# Side-chain swaps in a minibinder against TsaE

The target was tRNA threonylcarbamoyladenosine biosynthesis protein TsaE from the Parcubacteria group.

Target sequence: MKKVSKNKTETSKIAKIFIDRHLKQIKNRKEAVVVGLLGDLGVGKTTFTQAVAKHLGVSNRVSSPTFVVIKKYPIKFKGYKFFFHIDAYRLKNEKEILVLGWNEIITQPEHIIFIEWPENVKKVIPKSSKLIHISHIENKHRGFEFK

Starting binder sequence: SYKKELKKEIKGLSSKERRKKIAKATKEAYKKYEKYQKTDPEKKKKFLLKYYQAAQLLILDDSSSSSSSSSSSASVVIYIPPGGSSLFQNALSQ

Co-folded model of the target and the binder:
């Protein structure tokens, strides 16, 4: 499925549709919801993640001046307790995220995890993960492909 | 190990006190890593390892510190300095 976004307002609507379709009430889930974001540097992965986070009840924040890898936010959304925003851009291999407890956080059904640059830790991304590929298209618009 | 020692220090604390103590330990270890990173290779390695061990406890903590207050910011933020992750792996294997 492909969507086009012309601006932040349309990106926010796409994020809402994604949430409604893919972030259902926890019932018998045994694992976290993991969403991987693919696309070139600066294409809008963080912008989409922030739009999702906002719909989950997370406020915007001032940018960090350092190499932030993991942000963990408490949430109250359909039984989910924590939203994780992970940026694997600077990770060199899977060991670097494993030592931070990756296997433990992905086994908690109350977690929603958005990871940018999942290809840098490809071997530990669950097969059940949703993948969103974001691309540049003309006129500074963005293409969203949901796989 | 430092992770085991920290676990002993937080045993029996309330969720709020536990999160506060782990967060403090994480921040202090990172500050000492920064202090020694150019001047003392052994202390650089020591405090980077302490940082990752404390950070792991903070990431995996099941309680929410901001559920009682407005959450305009993350309850946990973890940094990996450039080139620091390979040093961390070497320290763990020893």
């Amino acid at each position: 499925m492909k969507k086009v976004s012309k601006n932040k307002t349309e990106t926010s609507k796409i994020a809402k549709i994604f949430i409604d379709r893919h972030l259902k009430q926890i019932k018998n889930r045994k694992e976290a919801v993991v969403v991987g974001l693919l696309g070139d540097l600066g294409v809008g992965k963080t912008t989409f993640t922030q739009a999702v986070a906002k719909h989950l009840g997370v406020s915007n924040r001032v940018s960090s001046p350092t190499f932030v890898v993991i942000k963990k936010y408490p949430i109250k959304f359909k039984g989910y307790k924590f939203f994780f925003h992970i940026d694997a851009y600077r990770l060199k291999n899977e060991k670097e995220i494993l030592v931070l407890g990756w296997n433990e956080i992905i086994t908690q059904p109350e977690h929603i995890i958005f990871i940018e640059w999942p290809e840098n830790v490809k071997k530990v991304i669950p097969k059940s993960s949703k993948l969103i590929h974001i691309s540049h298209i003309e006129n500074k618009h963005r293409g969203f492909e949901f796989k | 190990s430092y992770k085991k020692e920290l676990k002993k220090e937080i045993k029996g604390l309330s969720s709020k006190e536990r999160r506060k103590k782990i967060a403090k330990a994480t921040k202090e270890a990172y500050k000492k890593y920064e202090k020694y990173q150019k001047t003392d290779p052994e202390k650089k390695k020591k405090f980077l390892l302490k940082y990752y061990q404390a950070a792991q406890l903070l990431i995996l903590d099941d309680s929410s510190s901001s559920s009682s207050s407005s959450s305009s910011s993350a309850s946990v933020v973890i940094y990996i300095p450039p080139g620091g992750s390979s040093l961390f792996q070497n320290a763990l294997s020893q």

All structures and outcomes below were computed, and none was measured experimentally.

1. The first candidate carried Ser63→Met/Ala74→Phe in a binder loop, where Ser63 grazed target Phe82 and Ala74 rested on target Tyr73. Predicted binding was greatly reduced, and the starting design remained the current lead. No reliable complex emerged, so crowding by either larger side chain is only a possibility.

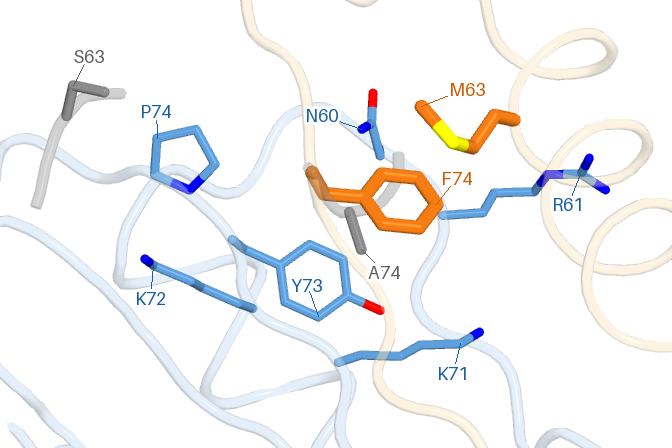
Ala74→Phe and Ser63→Met near target Lys72, Tyr73 and Pro74, with old side chains gray, new ones orange and target residues blue. Here and below, any dashes link polar atoms that lie close in one sampled model; the discussion ignores those that don't recur across predictions.

2. Ser73→Gly/Ala74→Ser/Tyr79→Glu altered two loop residues beside target Tyr73 and a strand residue lying against target Val68. Predicted binding was essentially unchanged, and the swaps were dropped. Gly73 formed a backbone hydrogen bond to target Arg61 and Glu79 contacted target Thr66 to Val68, but binder Ser75 lost its bonds to target Lys72, perhaps cancelling the gains.

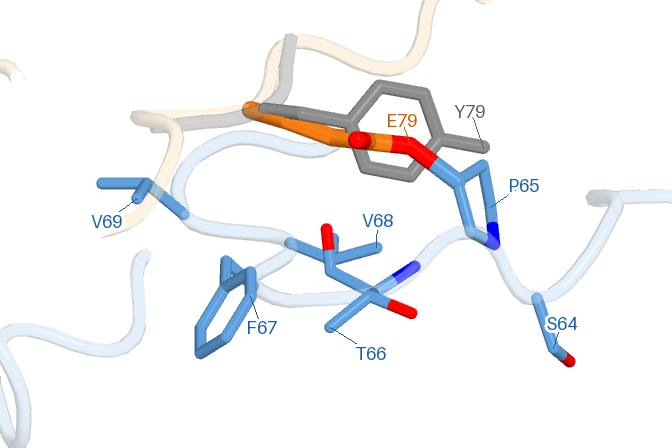
Tyr79→Glu beside target Thr66, Phe67 and Val68.

3. In Ser66→Glu/Ile78→Val, the loop serine had skimmed target Pro74, while the strand isoleucine had paired with the backbone of target Val69 and Ile70 and touched Ile70 and Leu100. The pair was predicted to be neutral and was not kept. Valine lost the Ile70 packing but preserved the pairing and the Leu100 contact, which apparently sufficed.

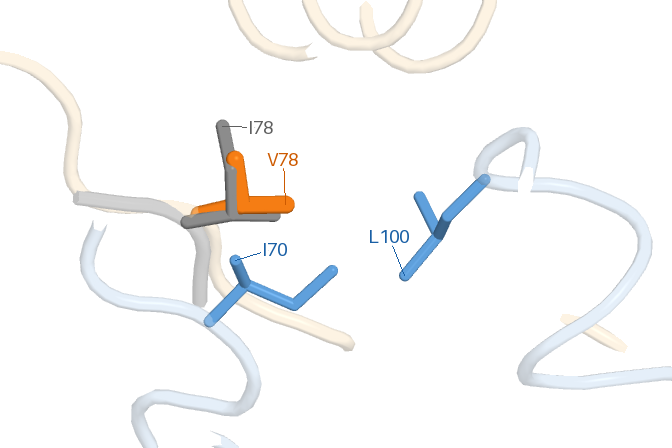
Ile78→Val with target Ile70 and Leu100.

4. Ser71→Lys/Phe88→Tyr changed a loop residue at the interface fringe and a helix residue resting on target Val99. The candidate performed much like the current lead in silico and was set aside. Tyrosine's ring maintained the Val99 contact, and lysine stayed peripheral.

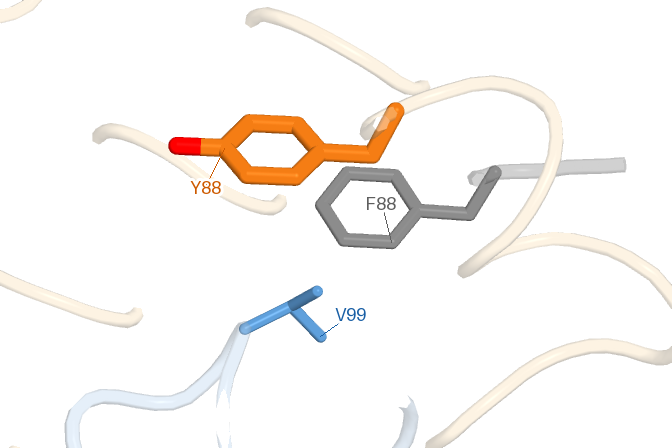
Phe88→Tyr next to target Val99.

5. Gln56→Arg/Asn90→Glu involved two helix positions: Gln56 brushed target Val99 to Gly101, and Asn90 had no lasting contact. Predicted binding was improved, making this the current lead. Arg56 hydrogen-bonded to the backbone of target Val99 and formed a salt bridge with target Glu104. Since Glu90 made no stable contact, the long, cationic arginine was the likelier cause, though it was not tested alone.

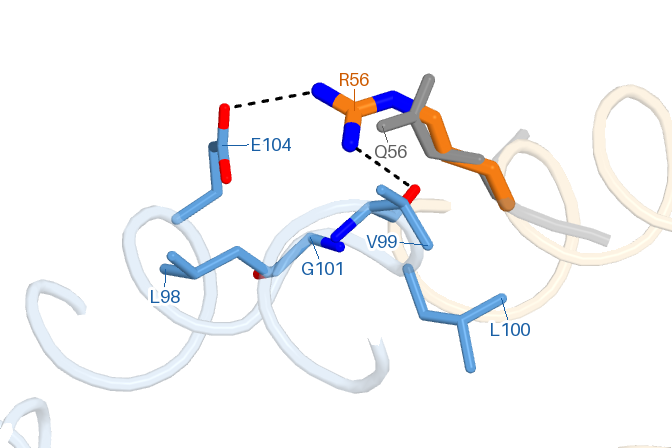
Gln56→Arg with target Val99, Leu100 and Glu104.

6. Next came Ser73→Asn/Ser75→Pro/Tyr79→Ala. The loop serines had lightly touched target Ser59, Pro74 and Lys72, and the tyrosine had covered target Phe67 and Val68. This candidate outperformed the current lead in silico and replaced it. Pro75 nestled against target Val62 and Tyr73, while Asn73 and Ala79 made only faint contacts. Proline may have added nonpolar packing and stiffened the approach to the strand, and the ring at 79 seemed dispensable.

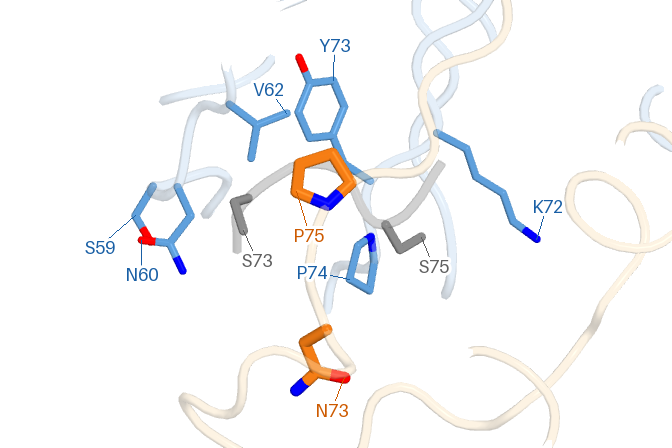
Ser75→Pro and Ser73→Asn near target Val62, Tyr73 and Pro74.

7. Leu58→Lys/Ile78→Arg replaced a helix residue whose backbone bonded to target Lys72 and the strand residue that met target Leu100. The swaps were predicted to weaken binding severely and were discarded. No dependable binding mode was found. Arginine plausibly put a charge in a hydrophobic site that had accepted valine, although Lys58 may have contributed.

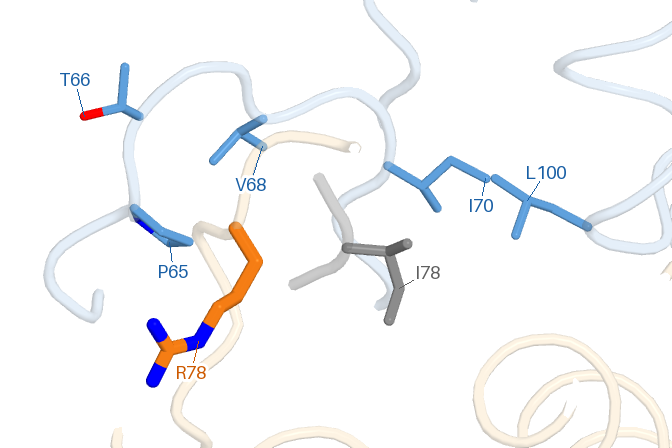
Ile78→Arg, overlaid on the earlier design's pose, near target Val68, Ile70 and Leu100.

8. Arg56→Leu/Leu58→Lys/Val76→Asp altered the arginine bonded to target Leu98, Val99 and Glu104, plus two residues bonded through their backbones to target Lys72. Predicted binding fell sharply, leaving the current lead in place. Leu56 touched target Leu100 but could not supply arginine's polar bonds. Lys58 lost the backbone bond, whereas Asp76 retained its contacts, so the helix swaps were the more obvious suspects.

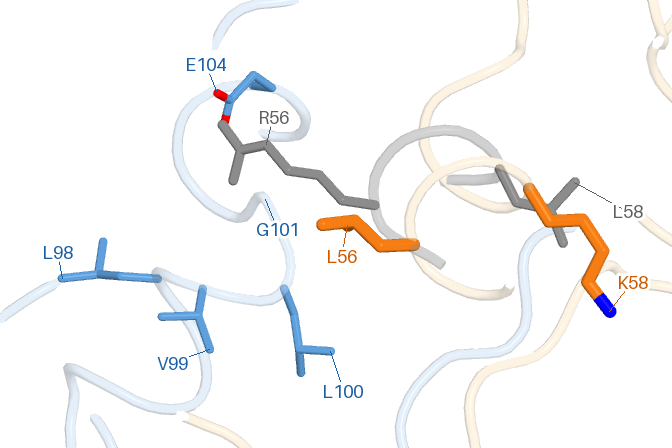
Arg56→Leu and Leu58→Lys, with target Leu98, Val99, Leu100 and Glu104.

9. Ser64→Ala/Ile80→Leu changed a loop serine grazing target Lys81 and the residue just past the strand, which lay against target Val69, Glu96 and Leu100. Predicted binding hardly moved, and neither swap was retained. Leu80 kept the backbone bond to target Phe67 and turned to target Arg90, apparently an even trade.

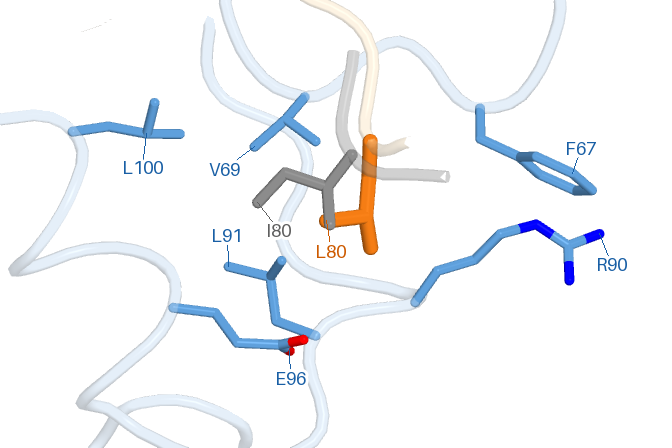
Ile80→Leu among target Phe67, Val69, Arg90 and Leu100.

10. Both residues replaced in Leu58→Ile/Asp61→Ile, at the helix end and in the following loop, had backbone bonds to target Lys72. The candidate underperformed in silico and was dropped. Ile61 kept its bond, Ile58 did not, and binder Val76 lost its packing against Lys72. Branching within the helix, or removing an acid near the lysine, may have loosened this site.

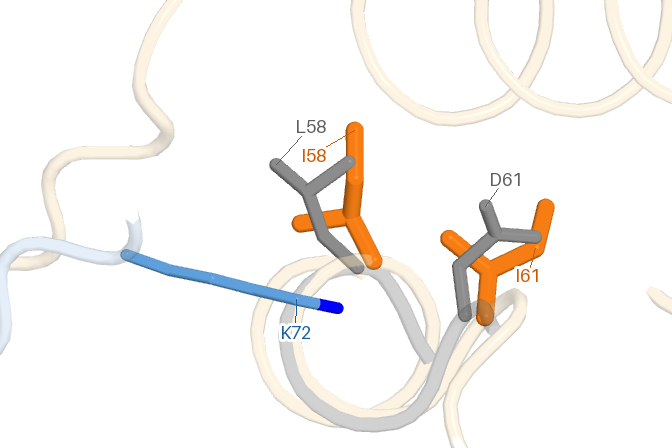
Asp61→Ile and Leu58→Ile around target Lys72.

11. Tyr33→Phe/Leu48→Ile/Ser86→Glu changed three helix residues without persistent target contacts. The set was predicted to be beneficial and became the current lead. Only Glu86 reached the target, forming a salt bridge with Lys92 that may have outweighed repulsion from nearby Glu96. Binder Tyr52 also gained contact with target Val99, so indirect effects of the other swaps remained possible.

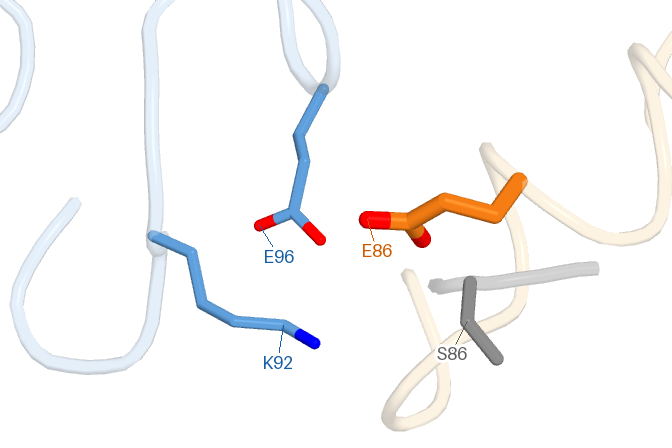
Ser86→Glu with target Lys92 and Glu96.

12. Gln37→Lys/Ser65→Gly concerned two loop residues that likewise lacked regular contact with the target. Together they were predicted to strengthen binding and were carried forward. Gly65 merely brushed target Lys81, but binder Tyr52 gained a hydrogen bond and packing with target Glu96, and binder Ile78 regained target Ile70. The swapped residues' own contacts did not explain the gain.

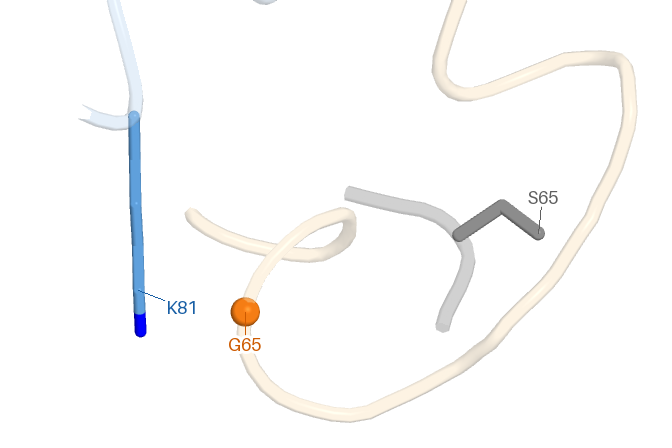
Ser65→Gly near target Lys81, with the old binder overlaid on the new pose.

13. Arg56→Met/Val76→Lys/Ala79→Ser altered the arginine bridging to target Glu104 and two strand residues resting on target Lys72 and Val68. Predicted binding was reduced, and the current lead stood. Met56 lost the salt bridge and hydrogen bonds, Lys76 kept only backbone pairing, and Ser79 shifted to target Phe67. As with leucine, an uncharged residue at 56 probably cost binding, though the strand swaps may have shared the blame.

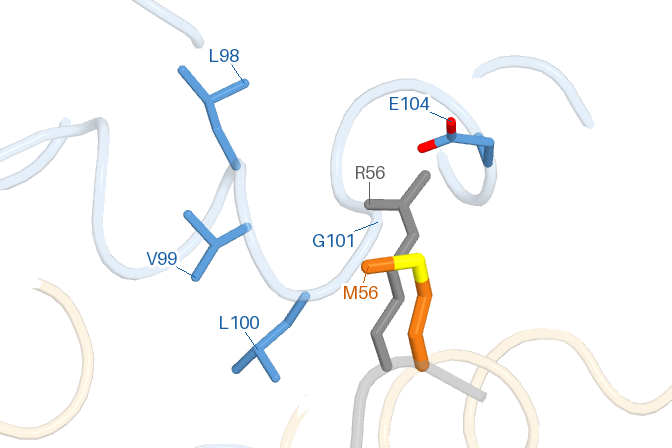
Arg56→Met facing target Val99, Leu100 and Glu104.

14. In Leu58→Thr/Ile59→Trp, the leucine had only skimmed target Lys72, while its helix neighbor Ile59 had bonded to that lysine and sat against target Ile70 and Leu100. The pair was predicted to be strongly deleterious and was rejected. Thr58 bonded to Lys72, and Trp59 reached further, to target Phe84, Gly101 and Ile105. However, binder Tyr52 lost target Glu96 and binder Arg56 lost target Leu98, suggesting that the bulky ring displaced the helix.

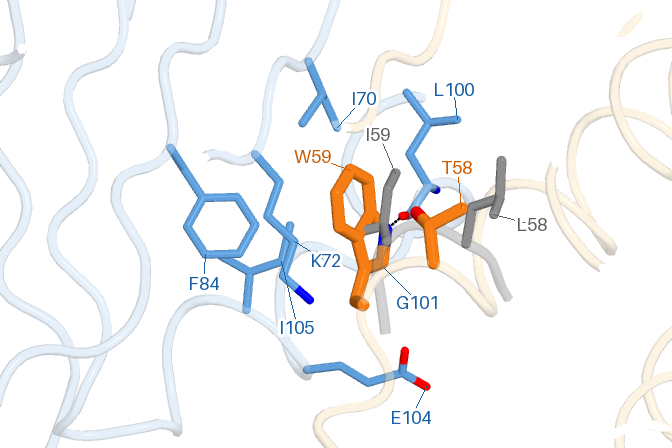
Ile59→Trp and Leu58→Thr among target Ile70, Lys72, Phe84, Leu100 and Ile105.

15. Phe47→Tyr/Ser64→Ala changed a helix residue off the interface and a loop serine bordering target Phe82. With predicted binding about unchanged, the swaps were not adopted. Neither position gained a contact. Binder Tyr52 again lost target Glu96, so that loss alone was unlikely to explain the previous decline.

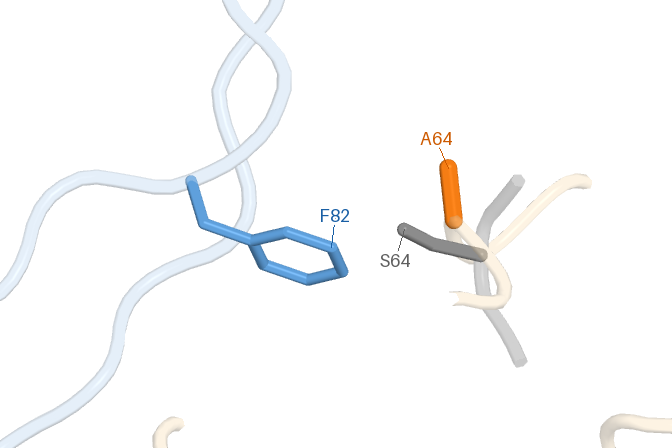
Ser64→Ala beside target Phe82.

16. Ile59→Gln/Asn73→Thr/Ala79→His replaced the isoleucine against target Ile70 and Leu100, a loop residue grazing target Pro74, and the alanine on target Val68. The candidate underperformed badly in silico and was discarded. Gln59 lost Leu100 and placed a polar amide among target Ile70, Phe84 and Ile105, a probable mismatch. Thr73 lost contact and His79 moved to target Phe67, so the cause was not isolated.

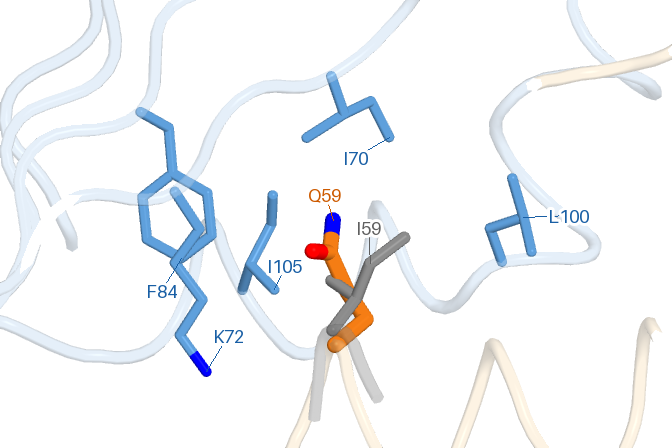
Ile59→Gln among target Ile70, Phe84, Leu100 and Ile105.

The best design was candidate 12, which accumulated the swaps of candidates 5, 6, 11 and 12. Its interface was confidently modelled, and its predicted binding was greatly improved over the start.

Final binder sequence: SYKKELKKEIKGLSSKERRKKIAKATKEAYKKFEKYKKTDPEKKKKFILKYYQAARLLILDDSSGSSSSSSSNAPVVIAIPPGGSELFQEALSQ

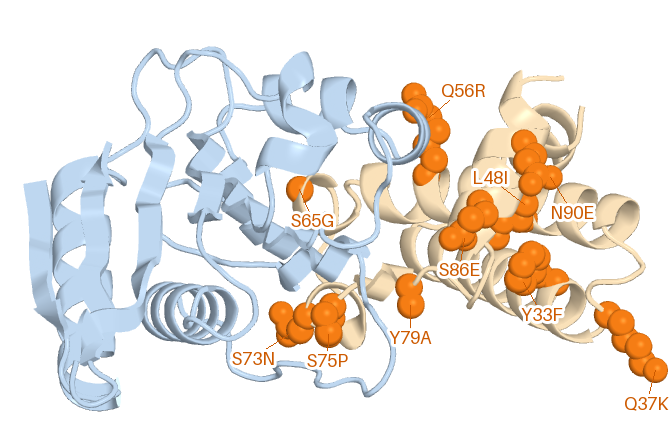
The final complex, with the target pale blue, the binder pale orange and side chains that differ from the start as orange spheres.

The predictions favor a binder whose residues 76 to 78 pair with the target strand from Val69 to Lys72, with backbone bonds from binder 59 and 61 also holding Lys72. The hydrophobic patch at target Ile70 and Leu100 appears to want moderate aliphatic side chains: isoleucine at binder 59, and isoleucine or valine at 78. Proline at 75 suits target Val62 and Tyr73, and alanine suffices at 79.

Along the target's helical face, the predictions favor arginine at binder 56 for Glu104 and the Leu98 and Val99 backbone, glutamate at 86 for Lys92, and aromatic rings at 52 and 88 against Val99. They disfavor nonpolar replacements at 56, bulky or polar residues at 59, positive charge at 78, and disturbance of Leu58, Val76 or the other contacts with target Lys72. Because swaps always came in groups, each single-position preference remains an inference.